Target, a YdhG-like domain-containing protein from Micrococcales: MTNRSAEVDAFMAALDHPRAALVQQIRLAILTAEPKVTERIKWNAPSFCRDGVDRVTFNLRPADRVHLIFHRGSTARQDPAPFHFEDSTGLLVKITEERGQVTFFDADAVRAGKASLLALVHAWIRA

Starting antibody Fv: VH: EVQLVQSGAEVKKPGESLKISCKGSGYTFIRHLIGWVRQMPGKGLEWMGMINPAISKTIYSEKFKVQVTISADKSISTAYLQWSSLKASDTAMYYCARPKQYGFSALAYWGQGTLVTVSS VL: DIVMTQTPLSLSVTPGQPASISCRSSQSVEYDEGMYDLHWYLQKPGQSPQLLIYEASKRASGVPDRFSGSGSGTDFTLKISRVEAEDVGVYYCMQTDEETLTFGQGTKVEIK

A model of the two together, with the target as the first chain:
């Protein structure tokens, strides 16, 4: 409740995406599981922030799926050390060492994978 | 079928205000971003900013952030670009444009342009 | 901010000959596995810009197949296999990233 944004609520109310109900379901699950996460609209989609940095953002371009991008935002960093993350859930498809994606094509996939998604989000935003 | 129709050419003096418009049709206006691009005479294209009409959220290019206001009236499917006090350096062609897809994607649909001339 | 650098800035081409325009971004524009937020536009004299190529290599609707795009990472190329008179104009590359759009400086293509 305290981490839910009126801006994102208004966005979701206007959203006519074939998977909008699943996007809303996943959004609320993440906010409930992670009380310190905040949310905003980024890339014209709901985005989840930890400590002011966007970390997980929906990609609404494909109409036939729920697509999430796991990333480290655009915050300037002075740490040259490589970022390493080990996904214990099997959900994350790596794009680079600092970016990955998760895809759910329908409600059955969301139901089967939601607990793993929440575990992945928990680990990712702390990495 | 997607069309962006802009308001007509403007001739103004420095210090005057101006609001130009871009009316979208052939699509659901609130589902897509719409943005503005400047082209000064003989120069290249410069992105100015983008608005999500559903939530009135505007993102500006850093260069234009304090120079213009971008807004929309979703009840008439219209986006606006507005100056409170024009300068001669605002003389340019202004295009509205809409991305191909959700989010920040290729600008696939363009208005015909609005020529703004500011001279003393 | 990503900077987009085009070369050359001007190009004179004999009709029927190929043309090639390079675009370099200051950082990677890959947004997904093998997918790039890099696009090409043509602005013909007196007209609005028109989308030619999106996502590095995909032709927009109605664009002739003599136009092709390629590249990856930070280096991209637009090729015109046989330049025709109607191809005269200024070509721009453009990137989209999280919440910014950046055009290259443009390449003016003229017929000799």
């Amino acid at each position: 409740m305290t981490n839910r944004s009126a801006e994102v609520d208004a966005f979701m109310a206007a959203l006519d995406h074939p998977r909008a109900a699943l996007v809303q379901q996943i959004r609320l699950a993440i906010l409930t599981a992670e009380p310190k996460v905040t949310e905003r609209i980024k890339w014209n989609a709901p985005s989840f922030c930890r400590d002011g940095v966007d970390r997980v953002t929906f990609n609404l371009r494909p109409a036939d799926r729920v697509h999430l991008i796991f990333h480290r935002g655009s915050t300037a960093r002075q740490d040259p050390a490589p970022f390493h993350f080990e996904d214990s859930t099997g959900l994350l498809v790596k794009i680079t060492e600092e970016r990955g994606q998760v895809t759910f094509f329908d409600a059955d996939a969301v139901r089967a994978g939601k607990a793993s998604l929440l575990a992945l989000v928990h680990a990712w935003i702390r990495a | 079928e997607v069309q962006l129709v802009q308001s007509g050419a403007e001739v103004k003096k420095p210090g005057e205000s101006l609001k130009i418009s871009c009316k979208g049709s052939g699509y659901t206006f609130i589902r897509h971003l719409i943005g503005w691009v400047r082209q000064m005479p003989g120069k290249g294209l410069e992105w100015m900013g983008m608005i999500n009409p559903a939530i009135s959220k505007t993102i500006y290019s850093e260069k234009f952030k304090v120079q213009v206001t971008i807004s929309a009236d979703k009840s008439i499917s219209t986006a606006y670009l507005q100056w409170s006090s024009l300068k001669a350096s605002d003389t340019a062609m202004y295009y509205c444009a809409r991305p191909k897809q959700y989010g920040f994607s290729a600008l696939a649909y363009w208005g015909q342009g609005t020529l703004v001339t500011v001279s003393s | 901010d990503i900077v987009m650098t085009q070369t050359p800035l001007s190009l004179s081409v004999t009709p029927g000959q190929p043309a090639s325009i390079s675009c370099r971004s200051s950082q990677s524009v890959e947004y997904d596995e093998g997918m790039y937020d890099l696009h090409w536009y043509l602005q013909k004299p007196g007209q609005s810009p028109q989308l030619l190529i999106y996502e590095a290599s995909k032709r927009a609707s109605g664009v002739p197949d003599r136009f092709s795009g390629s590249g990856s990472g930070t280096d991209f190329t637009l090729k015109i296999s046989r330049v025709e008179a109607e191809d005269v104009g200024v070509y721009y590359c453009m990137q989209t990233d999280e919440e910014t759009l950046t055009f290259g400086q443009g390449t003016k293509v003229e017929i000799k």

The site combined a target helix bearing E7, A10 and F11, a strand bearing I41 and K42, and loops around D16, N44 and R61. At the start, the heavy chain covered the helix, D16 and N44, while the light chain met K42, W43 and R61. Numbering is sequential along each chain and follows no antibody scheme.

All structures and effects described here come from a structure prediction model, and real binding may differ. Each candidate was made from and compared with the reference, the best design up to that point.

## Candidate 1

Heavy-chain L to H at position 33 was paired with light-chain D to T at position 32. The leucine had rested against target N44, and the aspartate had only grazed target H67, I95 and Q101. Predicted binding was weaker, and the start remained the reference. No reliable pose emerged, so the contacts could not show which mutation was responsible.

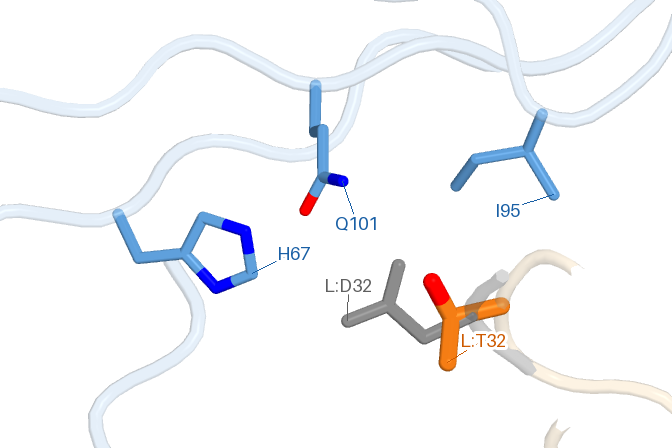
Light-chain D to T at position 32, laid onto the reference pose, with the old side chain gray, the new one orange, and target H67, I95 and Q101 blue. Only one of the repeated predictions is pictured each time, with dashes for its possible hydrogen bonds; the discussion ignores those that don't recur across predictions.

## Candidate 2

The mutation was heavy-chain H to R at position 32, where the CDR-H1 histidine had made no consistent contact with the target. The modelled interaction got stronger, and this candidate became the reference. The arginine formed a salt bridge with target D16, replacing the one from heavy-chain R31, while heavy-chain Y102 gained hydrogen bonds to target H17 and the L60 backbone. A longer, reliably positive side chain probably reached the aspartate where histidine could not.

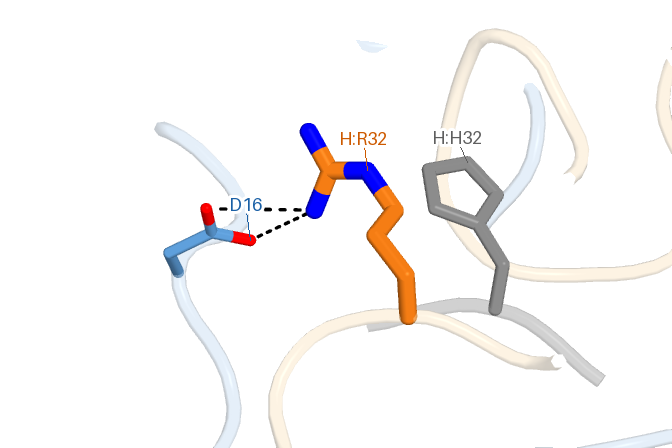
Heavy-chain H to R at position 32, with target D16.

## Candidate 3

Heavy-chain I to F at position 55 altered a CDR-H2 residue that had nestled among target E7, A10, F11 and I41. The predicted effect was negative. Phenylalanine kept only E7 and F11, the pose shifted, and heavy-chain Y102 lost its new hydrogen bonds. The rigid ring was probably too bulky for a space between helix and strand that suited isoleucine.

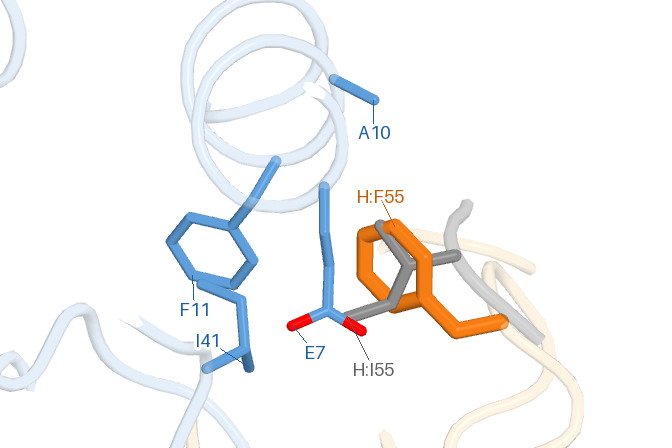
Heavy-chain I to F at position 55, with target E7, A10, F11 and I41.

## Candidate 4

Two light-chain mutations came together in CDR-L1: Y to Q at position 31 and D to Q at position 37. The tyrosine had lain against target R61, and the aspartate had formed a salt bridge with it. Predicted binding was far weaker, and the complex could not be placed with confidence. Glutamine offers neither a ring nor a negative charge, so R61 probably lost both kinds of support, although their shares could not be separated.

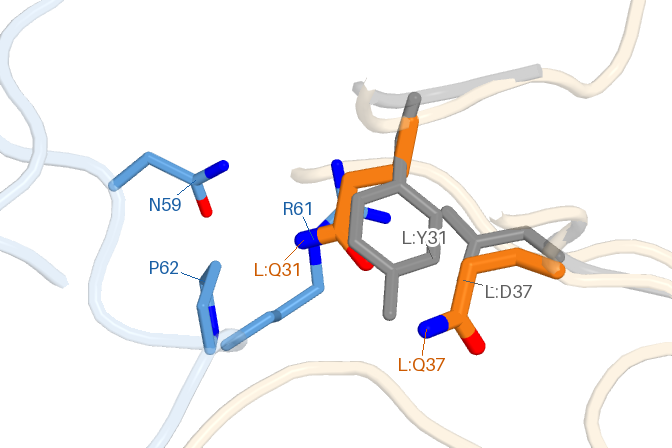
Light-chain Y to Q at position 31 and D to Q at position 37, laid onto the reference pose, with target N59, R61 and P62.

## Candidate 5

Heavy-chain R to W at position 31 accompanied light-chain E to M at position 98. The arginine had leaned on target D16, while the glutamate had touched target W43 and formed a salt bridge with R61. Together the mutations were predicted to be harmless but brought no gain, so the reference stayed. Tryptophan still covered D16, and methionine lay against target W43 and N59. The new packing may have offset the lost salt bridge, or the two mutations may have cancelled out.

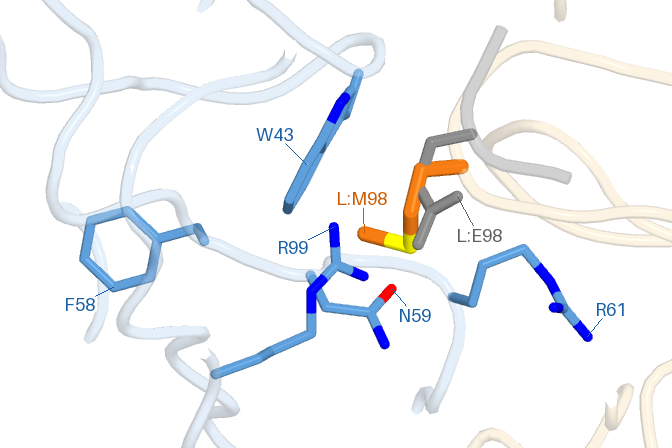
Light-chain E to M at position 98, with target W43, N59 and R61.

## Candidate 6

The heavy chain received R to Y at position 32 and Y to H at position 102. The arginine had paired with target D16, and the CDR-H3 tyrosine had packed and hydrogen-bonded with target H17 and L60. The predicted effect was strongly negative. There was no dependable pose to inspect. Losing the charge introduced in candidate 2 plausibly contributed, but the smaller, more polar ring at 102 may also have mattered.

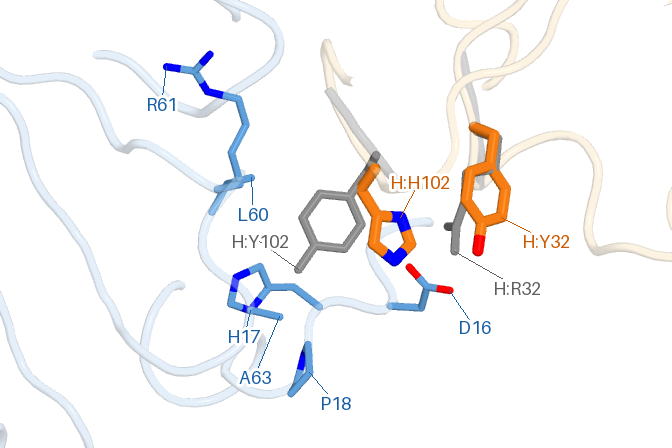
Heavy-chain R to Y at position 32 and Y to H at position 102, laid onto the reference pose, with target D16, H17 and L60.

## Candidate 7

Heavy-chain K to L at position 57 replaced a lysine that had formed a salt bridge with target E7, rested on I41 and hydrogen-bonded to its backbone. The modelled interaction got weaker. Leucine preserved only the packing on I41, which suggested that it could stand in for the hydrocarbon stem of lysine but not for the charged tip.

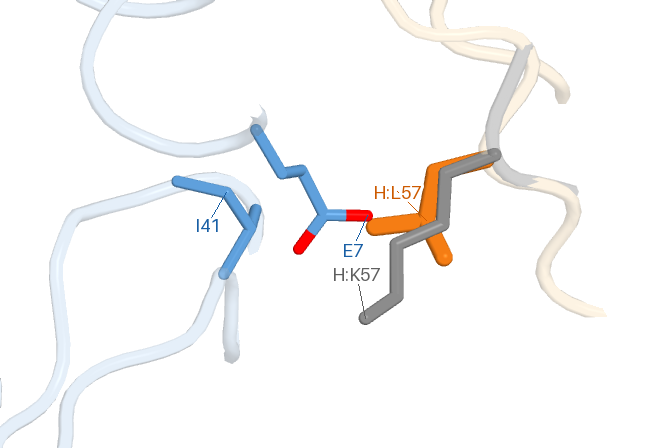
Heavy-chain K to L at position 57, with target E7 and I41.

## Candidate 8

Light-chain Y to F at position 31 removed the hydroxyl from the ring that had lain against target R61. Predicted binding was about the same, and the reference kept its tyrosine. Phenylalanine still met R61 and also touched target N59. The ring therefore seemed to supply the useful contact, with little need for the hydroxyl.

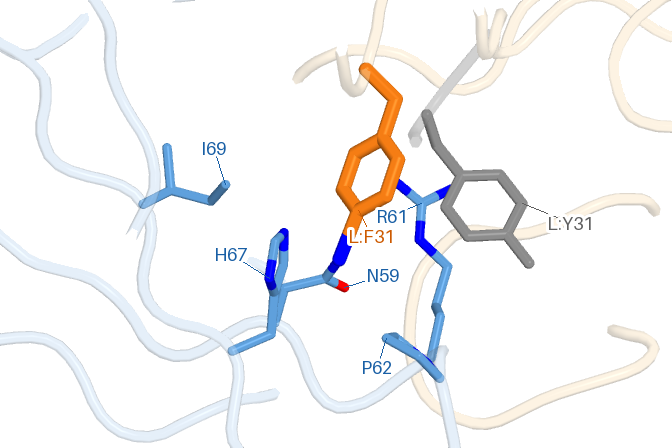
Light-chain Y to F at position 31, with target N59, R61 and P62.

## Candidate 9

Heavy-chain K to I at position 57 changed the lysine that had linked target E7 and I41. This was predicted to be very harmful, and no trustworthy pose resulted. Like leucine, isoleucine cannot make the polar contacts of lysine. Its branching next to the backbone may have added strain, a possible reason why it fared worse than leucine.

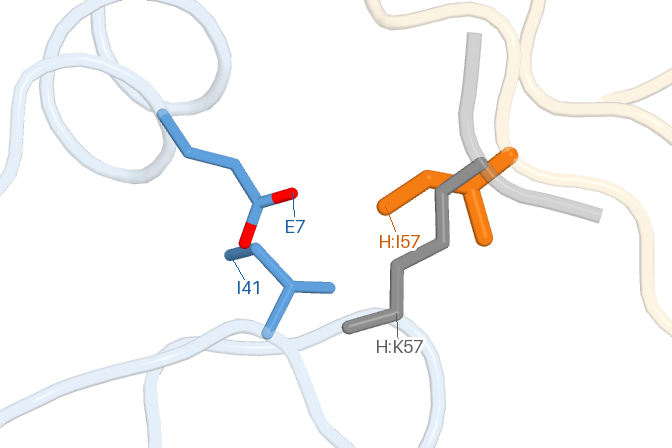
Heavy-chain K to I at position 57, with target E7 and I41.

## Candidate 10

Heavy-chain R to G at position 31 removed a side chain that had rested on target D16. Predicted binding was weaker. Glycine only brushed target A14, and heavy-chain Y102 rearranged its contacts. Because tryptophan had been tolerated here, albeit alongside another mutation, lost packing or a floppier loop seemed a likelier cause than lost charge.

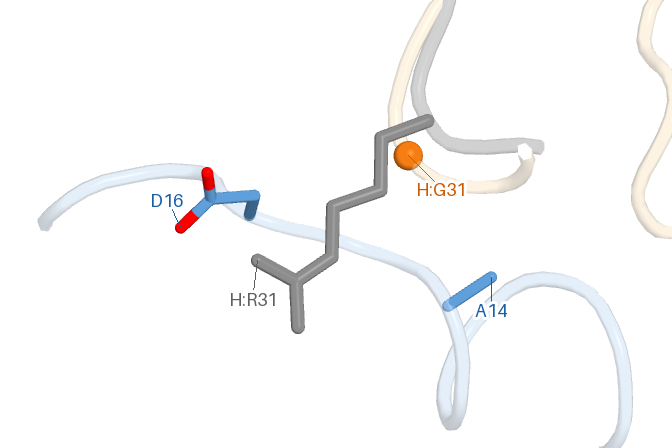
Heavy-chain R to G at position 31, with target A14 and D16.

## Candidate 11

Both mutations lay in CDR-H3: heavy-chain Y to N at position 102 and S to G at position 105. The tyrosine had engaged target H17 and L60, whereas the serine had no lasting target contact. The modelled interaction got much weaker, leaving the pose uncertain. A shorter side chain at 102 may have cost packing while glycine loosened the loop, but neither effect was isolated.

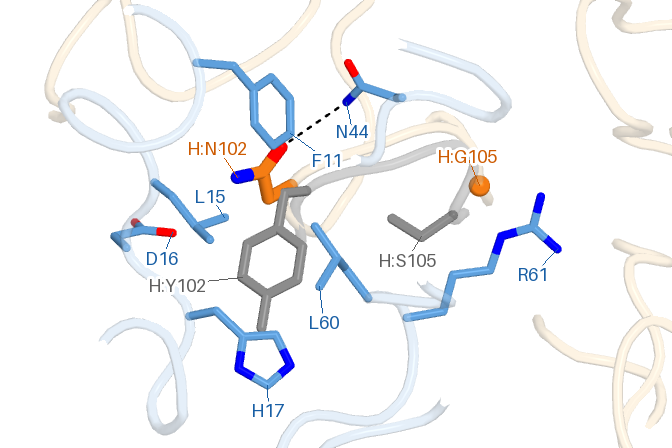
Heavy-chain Y to N at position 102 and S to G at position 105, with target L15, D16, H17 and L60.

## Candidate 12

Heavy-chain Y to Q at position 102 was combined with A to P at position 106 in the same loop. The tyrosine had contacted target H17 and L60, and the alanine had no steady partner on the target. The predicted effect was neutral, and neither mutation was carried forward. Glutamine touched target L15 and hydrogen-bonded to the D16 backbone, while proline made no regular contact. A ring at 102 thus appeared replaceable, though proline may have compensated by stiffening the loop.

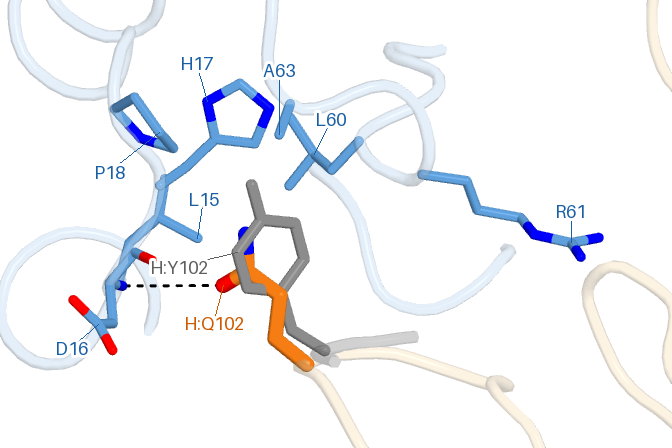
Heavy-chain Y to Q at position 102, with target L15, D16, H17 and L60.

## Candidate 13

Light-chain E to Y at position 98 exchanged the CDR-L3 glutamate that had touched target W43 and paired with R61. The mutation was predicted to be helpful and joined heavy-chain R32 in a new reference. Tyrosine lay against target W43 and N59, and broader packing probably outweighed the lost salt bridge. Elsewhere, heavy-chain Y102 gained contact with target L15, while it and heavy-chain K57 lost hydrogen bonds.

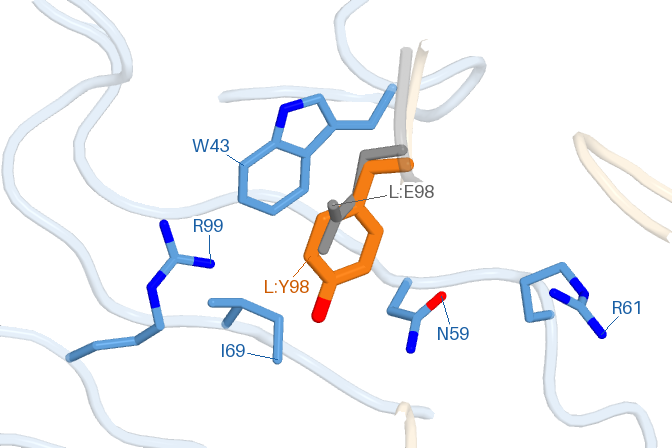
Light-chain E to Y at position 98, with target W43, N59 and R61.

## Candidate 14

Heavy-chain Y to N at position 102 came with light-chain Y to E at position 98. In the new reference, the first tyrosine had covered target F11, L15 and L60, and the second W43 and N59. The pair was predicted to be harmful. Asparagine made only a hydrogen bond to the target D16 backbone, and glutamate touched only W43. Both positions lost packing, but reversing the previous mutation could by itself have explained the decline.

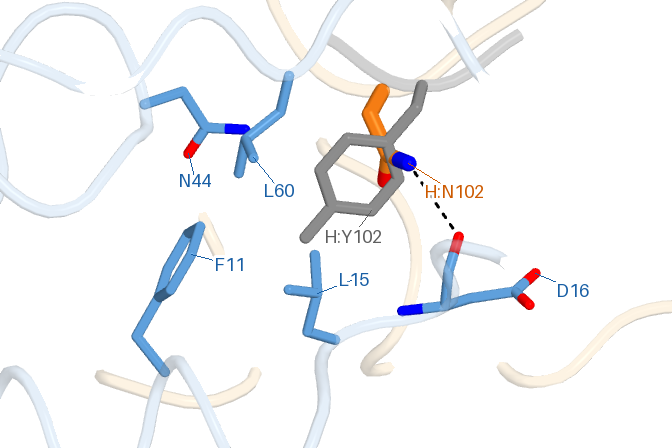
Heavy-chain Y to N at position 102, with target F11, L15, D16 and L60.

## Candidate 15

The light chain received M to K at position 35 and Y to M at position 98. The old methionine had skimmed target R65, and the tyrosine had rested on target W43 and N59. Predicted binding was stronger, and both mutations entered the reference.

Light-chain M98 kept the same partners, perhaps fitting them more easily with its flexible side chain. Light-chain K35 sat near target R65, a pairing of like charges that would ordinarily repel. Heavy-chain R31 regained its salt bridge with target D16, and heavy-chain K57 its hydrogen bond to the I41 backbone. Against that, heavy-chain N52 lost its hydrogen bond to target N44, and light-chain E99 its salt bridge with target K42. These mixed changes did not clearly explain the gain or assign it to either mutation.

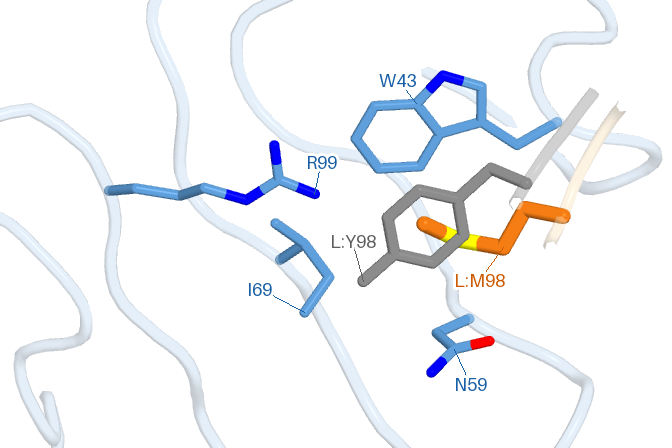
Light-chain Y to M at position 98, with target W43, N59, I69 and R99.

## Candidate 16

Heavy-chain N to V at position 52 changed a residue that by then had only glancing contact with target F11 and N44. The predicted effect was negative. Valine settled against F11, but heavy-chain K57 lost its salt bridge with target E7 and its hydrogen bond to the I41 backbone. The asparagine may have helped to shape CDR-H2 so that the lysine could reach them.

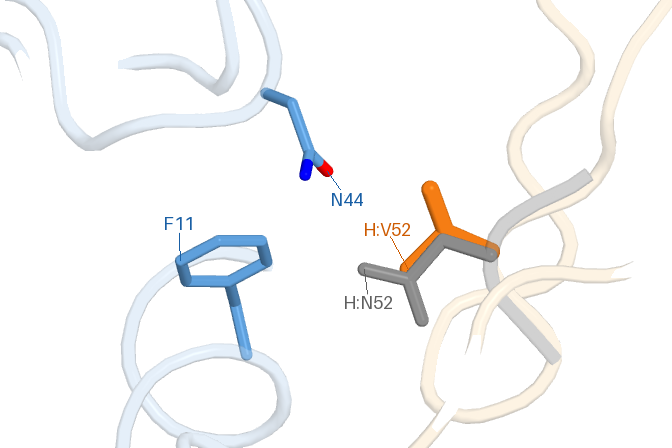
Heavy-chain N to V at position 52, with target F11 and N44.

## Candidate 17

Adjacent heavy-chain residues changed, R to N at position 32 and L to W at position 33. The arginine had formed a salt bridge with target D16, and the leucine had touched target N44. Predicted binding was far weaker. Asparagine found no stable partner, while tryptophan packed and hydrogen-bonded with N44. Heavy-chain K57 lost its polar contacts, and heavy-chain Y102 came off target L60. The large ring may have displaced neighbouring loops, compounding the loss of charge.

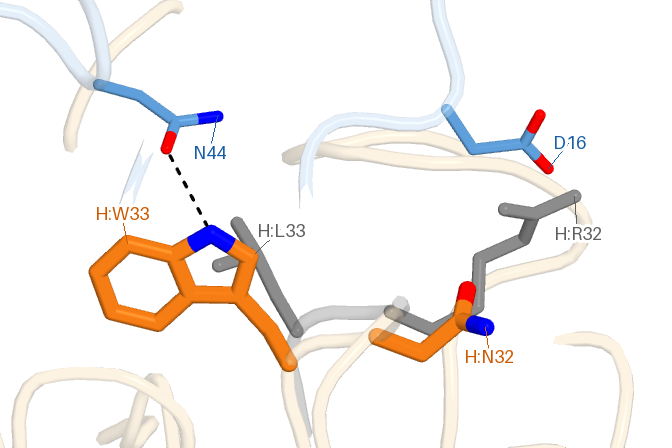
Heavy-chain R to N at position 32 and L to W at position 33, with target D16 and N44.

## What the predictions favored

The best design overall was candidate 15: VH: EVQLVQSGAEVKKPGESLKISCKGSGYTFIRRLIGWVRQMPGKGLEWMGMINPAISKTIYSEKFKVQVTISADKSISTAYLQWSSLKASDTAMYYCARPKQYGFSALAYWGQGTLVTVSS VL: DIVMTQTPLSLSVTPGQPASISCRSSQSVEYDEGKYDLHWYLQKPGQSPQLLIYEASKRASGVPDRFSGSGSGTDFTLKISRVEAEDVGVYYCMQTDMETLTFGQGTKVEIK

It differed from the start by heavy-chain H to R at position 32, light-chain M to K at position 35 and light-chain E to M at position 98. Its predicted binding was far stronger than that of the start, and its interface was modelled with confidence.

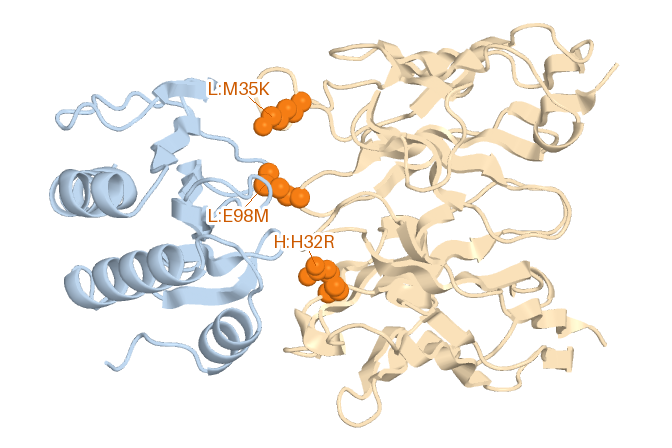
The whole final complex, with the target pale blue, the binder pale orange and the side chains that differ from the start as orange spheres.

The predictions favored positive side chains facing the target's acids, with heavy-chain R32 at D16 and heavy-chain K57 at E7. Around them, they favored a substantial side chain at heavy-chain 31 and a compact hydrophobic one at heavy-chain 55. Heavy-chain Y102 suited target F11, L15 and L60, although glutamine was tolerated together with proline at 106.

In the light chain, the favored arrangement surrounded target R61 with an aromatic ring at position 31 and the acids D37 and E55. Light-chain 98 did best with a large uncharged side chain, tyrosine or methionine, against target W43 and N59. The value of light-chain K35 alone remained unknown.

The predictions argued against phenylalanine at heavy-chain 55, aliphatic replacements for heavy-chain K57, glycine at heavy-chain 31, valine at heavy-chain 52, and stripping both ring and charge from around target R61. Rings at heavy-chain 33 also fared poorly, though only in paired mutations. Added local contact was not favored when it came with the loss of the salt bridges to target E7 or D16.